# Side chains at a minibinder interface with UmuD

The target is the error-prone repair protein UmuD from Methyloglobulus sp.

Target sequence: MKAEFFQPENTNPFKLPLFESKVPCGFPSPCEPHIKKRLNAHDYLVDQEDATYFVSVCGLSLVDMGILPGDIAVVNKALAMEAKIGNVVLAVIDGEFTLKILTLGEDGFPLLQVANQDMQPIQIKEGMDFQIWGVVTGIFRRL

Starting minibinder: MEIEVEEVTRTKGGVLYRARVKYVDDDGRVYLSPPFFFVKLRPLSREEAEEYVRRKMPSFLRIAKRFLRRQ

Modelled complex:
Amino acid sequence: MKAEFFQPENTNPFKLPLFESKVPCGFPSPCEPHIKKRLNAHDYLVDQEDATYFVSVCGLSLVDMGILPGDIAVVNKALAMEAKIGNVVLAVIDGEFTLKILTLGEDGFPLLQVANQDMQPIQIKEGMDFQIWGVVTGIFRRL
Amino acid sequence: MEIEVEEVTRTKGGVLYRARVKYVDDDGRVYLSPPFFFVKLRPLSREEAEEYVRRKMPSFLRIAKRFLRRQ
């Protein structure tokens, strides 16, 4: 399965309104939206443009945290050396790209965790190796 | 080609290493690899750890060529 990589390009610097009040998702409640500040989606999602690329999601390993096939992951490669426990990482293991949650197993070694009750995490142990290509710092989806 | 390798942690299950490789292509561009992690059952000397990384580099470069298309 082929991963698609894209570099972000900010050719439109426009900012769009951000409502100060949060809109309920569920039972309606009275609210009066007003604009406190404005956002550019590129600037919100991309911190280090030269170190960032977009990667299409093509698997189910993180579906239980709301990351779905067809989503675009925002991957910052400058954070790869500094990846922390709890980060979602773009990893390579056995020659294949995958999105996993970087955690620690019982032995204190990395456990590449999933968010899918039908899938198993990968415990790193002797004889195994893997790469971290970057930290996923955002997700976006077009409906 | 420069190999940076360091011990990250030691447990009863072994030693975790993190490595990074810096190399220069034919056009003089400097390329810095993603961090590469591996586990060994015992501590390695620096020379042993670098040798392990050198053995694994062809696999890494094959993946990079497939997805990053650098010649």

All structures here are models, so every effect on binding is a prediction, not a measurement.

## The binder's helix and contact strand

Step 1 is G14L/P35T/F60N. Binder G14 grazes target F109, and F60 rests on target Q131. P35 contacts target A80, M81 and I132, sharing a backbone hydrogen bond with the last. Relative to the starting design, the changes sharply lower predicted affinity. No reliable binding arrangement emerges, so the cause cannot be located, and the start remains the working design.

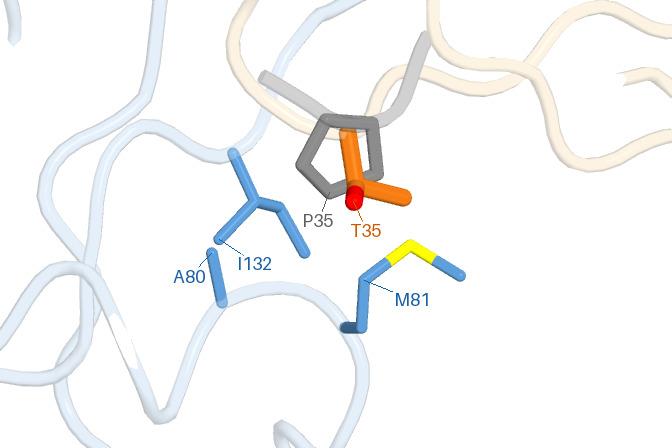
P35T laid onto the earlier pose near target A80, M81 and I132, with the old side chain gray, the new one orange and target residues blue. In every panel, a dashed line is a polar contact in that particular model; the description keeps to bonds found in a majority of the models.

Step 2, F60I, changes only the helix residue resting on target Q131. Judged against the working design, the modeled hold is firmer. Isoleucine only brushes Q131, so contacts do not explain the gain, though a smaller hydrophobic group may fit more easily. F60I is carried forward.

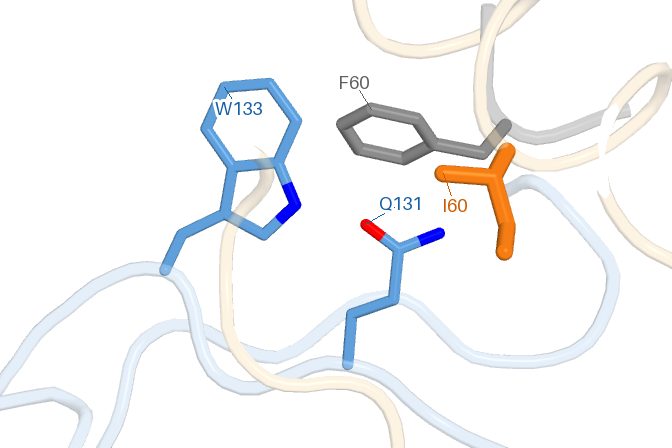
F60I beside target Q131 and W133.

Step 3, K40Y, replaces a strand lysine that grazes target E126. This form is predicted to grip less tightly and is dropped. Tyrosine makes the same faint contact, leaving the loss unexplained.

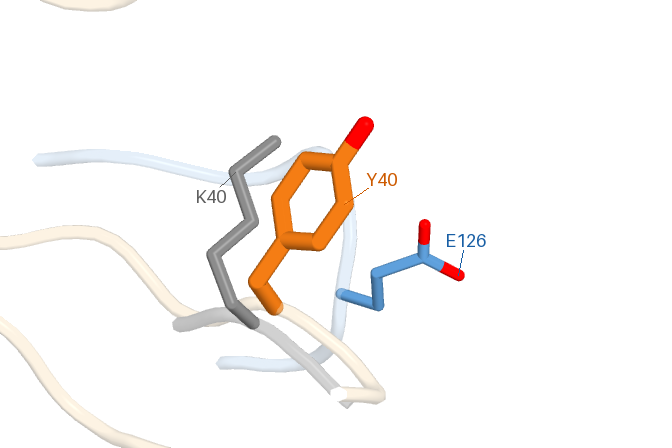
K40Y beside target E126.

Step 4 is F37Q/V39I/I63T. On the strand, F37 lies against target F130 and I132, with a backbone hydrogen bond to F130, and V39 meets target F109, K125 and E126. Helix residue I63 covers target V92, G95, F97 and W133. The variant is expected to bind far worse and is discarded. Its placement is uncertain, and making two hydrophobic contacts polar at once may be too costly.

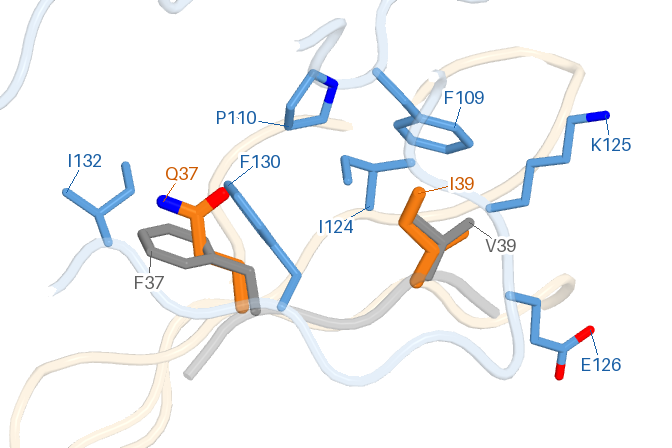
V39I and F37Q with target F109, P110, I124, K125, E126, F130 and I132.

Step 5, F36L/I63T/A64I, revisits I63 and its patch around target F97. F36 contacts target D129 and Q131, while A64 hardly reaches target W133. Together, the changes are a predicted improvement and enter the working design. L36 keeps both partners, T63 keeps all but G95, and I64 now presses on W133. Binder P34 also gains a backbone hydrogen bond to target Q131. Better coverage of the tryptophan is a plausible reason, but no change is isolated.

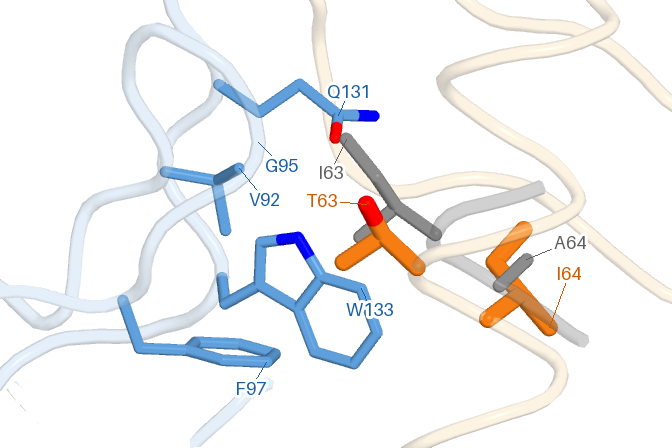
I63T and A64I with target V92, G95, F97, Q131 and W133.

Step 6 tests F37Q alone, replacing the ring that lies on target F130 and I132. Compared with the working design, it lowers predicted affinity and is set aside. Glutamine keeps the backbone bond and the F130 contact but loses I132. A polar amide probably suits this hydrophobic surface less well than phenylalanine.

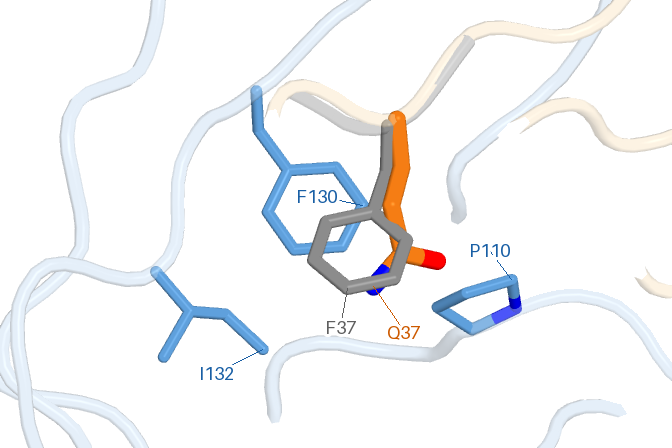
F37Q with target P110, F130 and I132.

## The surfaces around target F109 and M81

Step 7 is G13W/P34I/V39F. Loop residue G13 skims target D107 and F109, P34 contacts target Q131 and W133, and V39 sits against target F109, K125 and E126. The modeled hold is far looser, and the variant is rejected. No dependable complex is predicted. All three side chains grow, so crowding is possible.

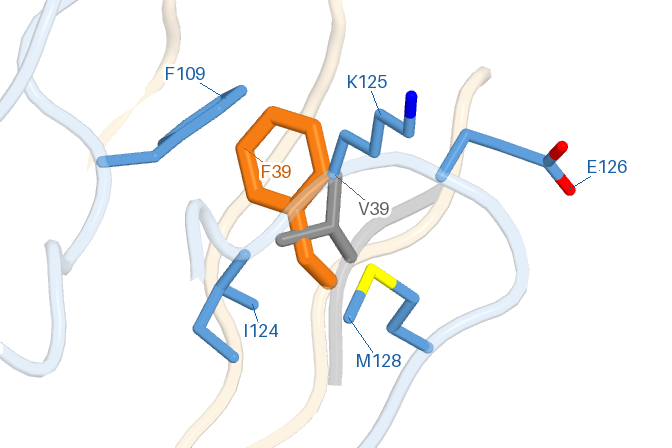
V39F laid onto the earlier pose near target F109, I124, K125, E126 and M128.

Step 8, R20M, changes a strand arginine lying on target M81. This form is predicted to grip about as tightly and is not adopted. Methionine preserves the contact, suggesting that it relies on the side chain's length more than its charge.

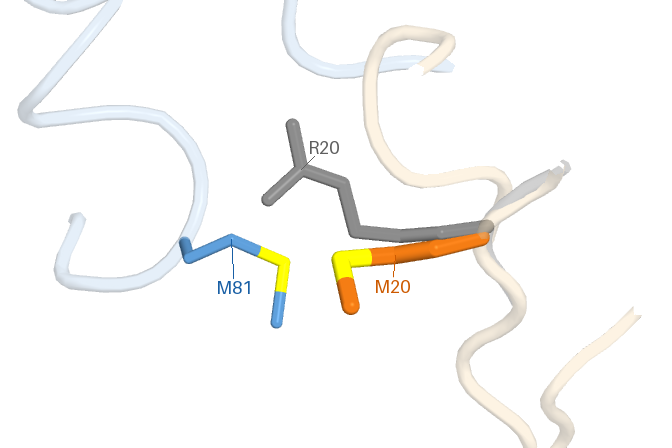
R20M beside target M81.

Step 9 is G14N/F38H/Q71N. G14 grazes target F109, F38 contacts target D129, and terminal Q71 touches target F5 and hydrogen-bonds to its backbone. The variant is expected to bind far worse and is dropped. The model cannot place it reliably. Both variants replacing G14 fare badly, so glycine's small size or flexibility may matter, although other changes accompany each.

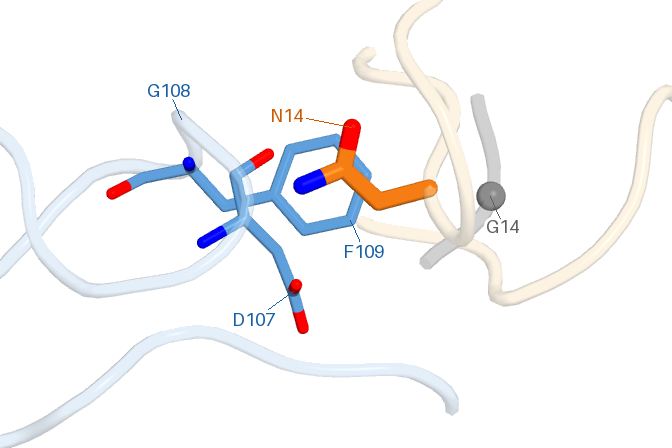
G14N laid onto the earlier pose near target D107, G108 and F109.

Step 10 is G13H/R20Q/S33T. G13 skims target D107 and F109, R20 rests on target M81, and loop residue S33 has no lasting target contact. The combination is a predicted improvement and becomes the working design. H13 settles against D107, which binder T11's side chain no longer leans on. Q20 retains M81, and T33 stays out of contact. Histidine is a reasonable polar partner for aspartate, but its share of the gain is unknown.

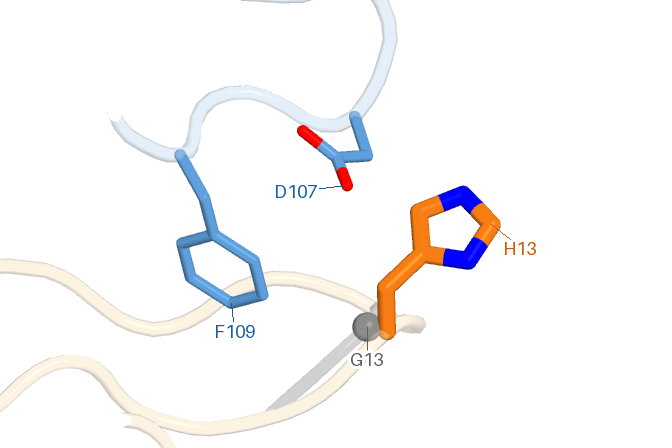
G13H beside target D107 and F109.

## The margins of the interface

Step 11, K40M, returns to the lysine grazing target E126. Predicted affinity stays at about the working design's level, so K40 is retained. Methionine also just brushes E126, while binder V39 gains backbone hydrogen bonds to target G127 and M128. The positive charge appears dispensable, so the earlier tyrosine may have suffered from its rigid bulk.

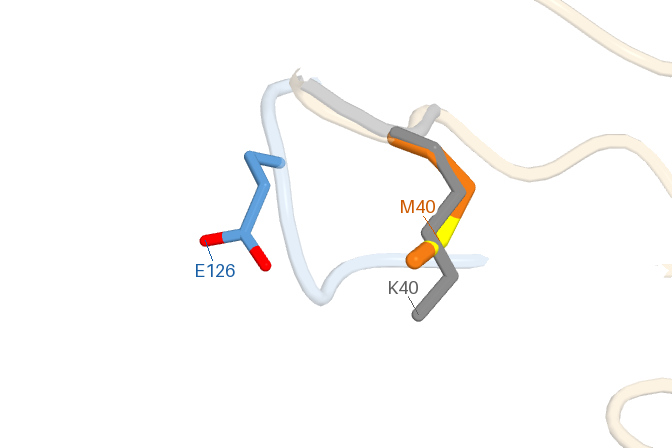
K40M beside target E126.

Step 12, Q71V, changes the terminal residue, which has no persistent target contact in the current working design. The modeled hold is neither firmer nor looser, and the change is left out. Valine reaches target Q7 and Y53, but contacts from a potentially mobile chain end may be worth little.

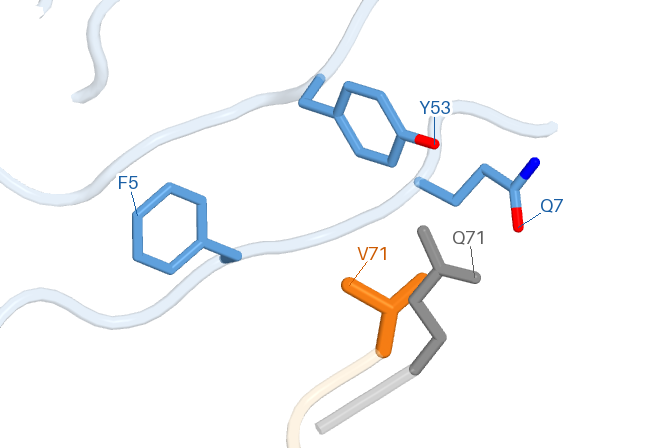
Q71V with target F5, Q7 and Y53.

## The target's F130 to W133 strand and its neighbors

Step 13 is P34N/L41T/F67M. P34 contacts target Q131 and W133, with a backbone hydrogen bond to Q131, and loop residue L41 leans on target E126. Helix residue F67 meets target F5, Y53, F97 and W133. This form is predicted to grip far less tightly and is discarded. N34 hydrogen-bonds to target K77 and the backbone of I132 and W133, but loses Q131. T41 scarcely reaches E126, M67 loses Y53 and W133, and binder P35, L36 and F38 also shed contacts. New hydrogen bonds apparently cannot offset the lost packing.

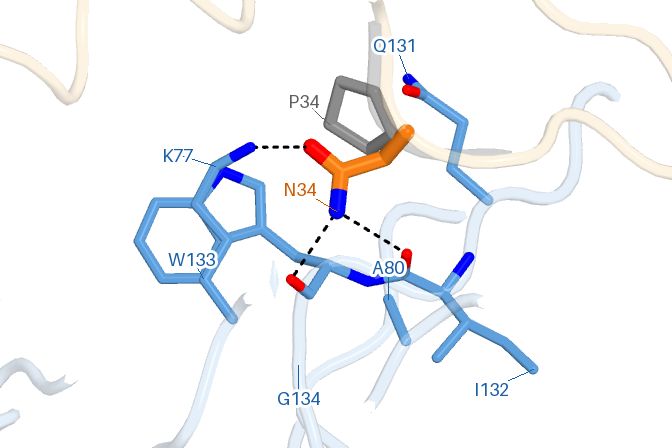
P34N with target K77, A80, Q131, I132, W133 and G134.

Step 14 is L16M/F37H/T63A. Strand residue L16 covers target F109 and P110, F37 lies on target F130 and I132, and T63 meets target V92, F97 and W133. The variant is expected to bind far worse and is rejected. M16 and H37 keep their partners, whereas A63 only skims its patch. A new salt bridge joins binder R66 to target E96. Thinner coverage at 63 and a more polar ring at 37 could both contribute to the loss.

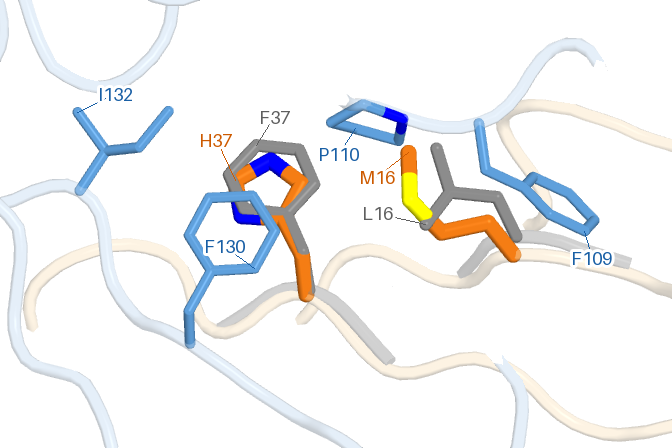
F37H and L16M with target F109, P110, F130 and I132.

Step 15, P34F/F37W/T63P, changes the residues on target Q131 and W133, on F130 and I132, and on V92, F97 and W133, respectively. The set is a large predicted setback and is not kept. F34 trades Q131 for target K77, W37 adds target P110, and P63 has no stable contact. Binder L36 and I60 lose Q131 too. Proline may distort the helix, and the larger rings may displace their neighbors.

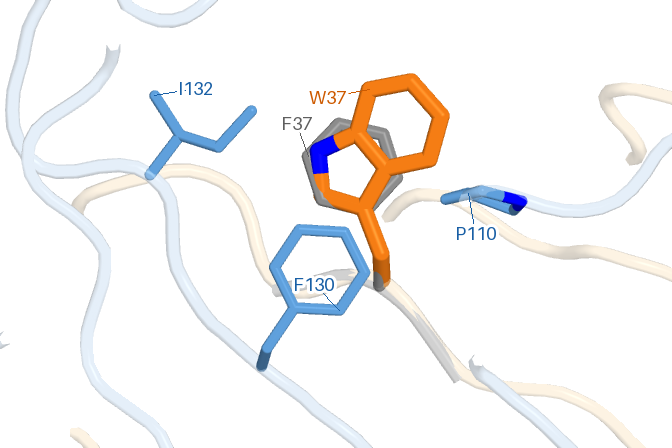
F37W with target P110, F130 and I132.

Step 16 is F37L/V39I/K56E. F37 covers target F130 and I132, V39 meets target F109 and I124 to E126, and helix residue K56 forms a salt bridge with target D129. Against the working design, the changes greatly lower predicted affinity and are dropped. No trustworthy arrangement results. Glutamate would be expected to repel D129, but the strand changes may also matter.

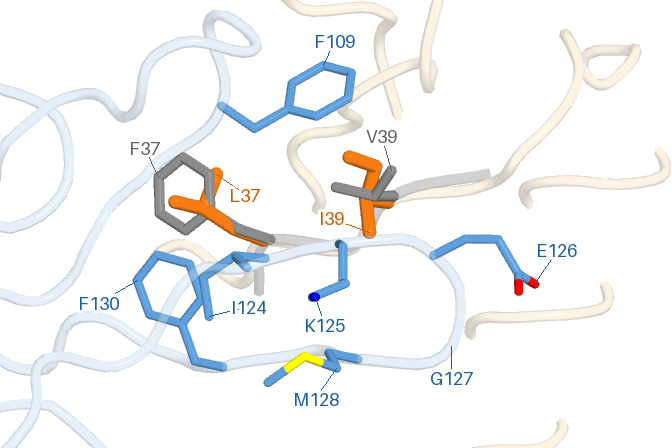
V39I and F37L laid onto the earlier pose near target F109, I124 to M128, and F130.

## Contacts at target M81, W133 and E126

Step 17 is R18M/I64M/R70K. Strand residue R18 rests on target M81, I64 rests on target W133, and R70, near the helix end, has no steady partner. The modeled hold is about the same, so the working design stands. Both methionines preserve the contacts, and K70 grazes target K2, A3 and F5. Positions 18 and 64 seem to accept alternative nonpolar surfaces.

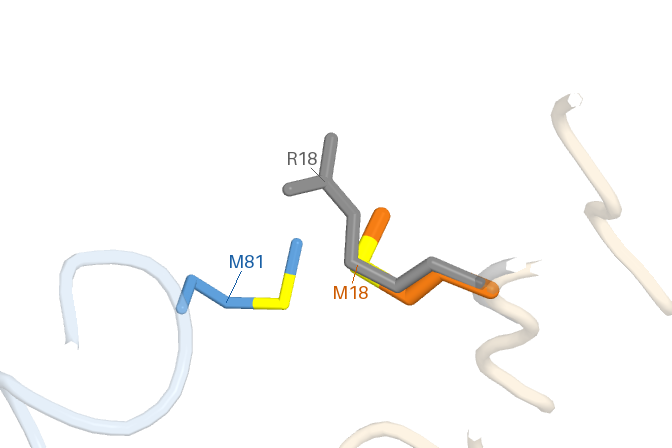
R18M beside target M81.

Step 18, V39P, changes the valine against target F109, I124, K125 and E126. This form is predicted to grip about as tightly and is not adopted. Proline keeps those partners, perhaps because it is similarly compact. Elsewhere, gains such as binder K40 against E126 come with losses, including binder F38 against target D129.

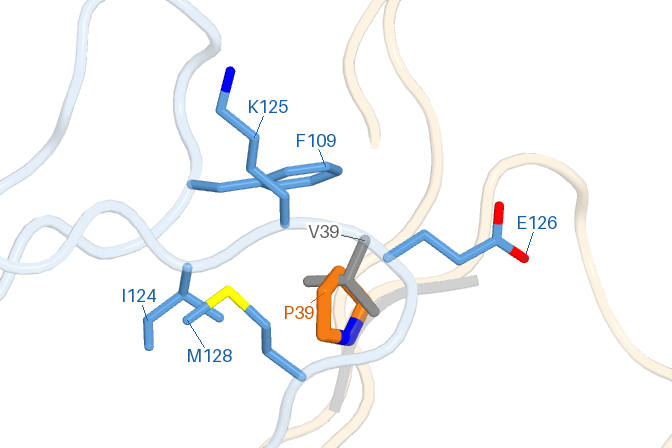
V39P with target F109, I124, K125, E126 and M128.

## What this target wants from a binder

The best design comes from step 10. It carries G13H/R20Q/S33T/F36L/F60I/I63T/A64I and is predicted to bind far better than the start, with a confidently modeled interface.

Final sequence: MEIEVEEVTRTKHGVLYRAQVKYVDDDGRVYLTPPLFFVKLRPLSREEAEEYVRRKMPSILRTIKRFLRRQ

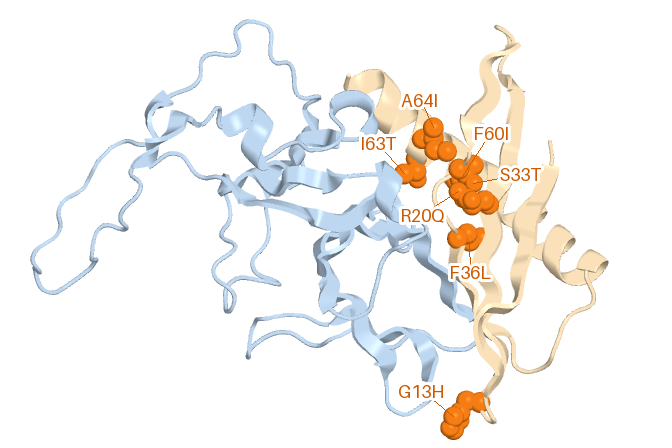
The final complex, with the target pale blue, the binder pale orange and side chains that differ from the start as orange spheres.

The predictions favor a binder whose residues 34 to 39 run alongside the target, with backbone hydrogen bonds to target F130, Q131 and I132. Phenylalanine at 37 has direct support over glutamine. Prolines at 34 and 35 and leucine at 36 belong to the favored design, and 39 accepts compact valine or proline.

On the helix, the models prefer isoleucine to phenylalanine at 60. The favored combination covers the hydrophobic patch around target F97 and W133 with branched T63, hydrophobic I64 and aromatic F67, while positive K56 pairs with target D129. Elsewhere, L16 covers target F109 and P110, H13 meets target D107, and long side chains at 18 and 20 reach target M81 without seeming to need a charge.

The predictions argue against glutamine at 37 and tyrosine at 40. Less certainly, since these changes come only in combinations, they discourage replacing G14, P34, P35 or F67, enlarging 39, putting an acid at 56, and using alanine or proline at 63.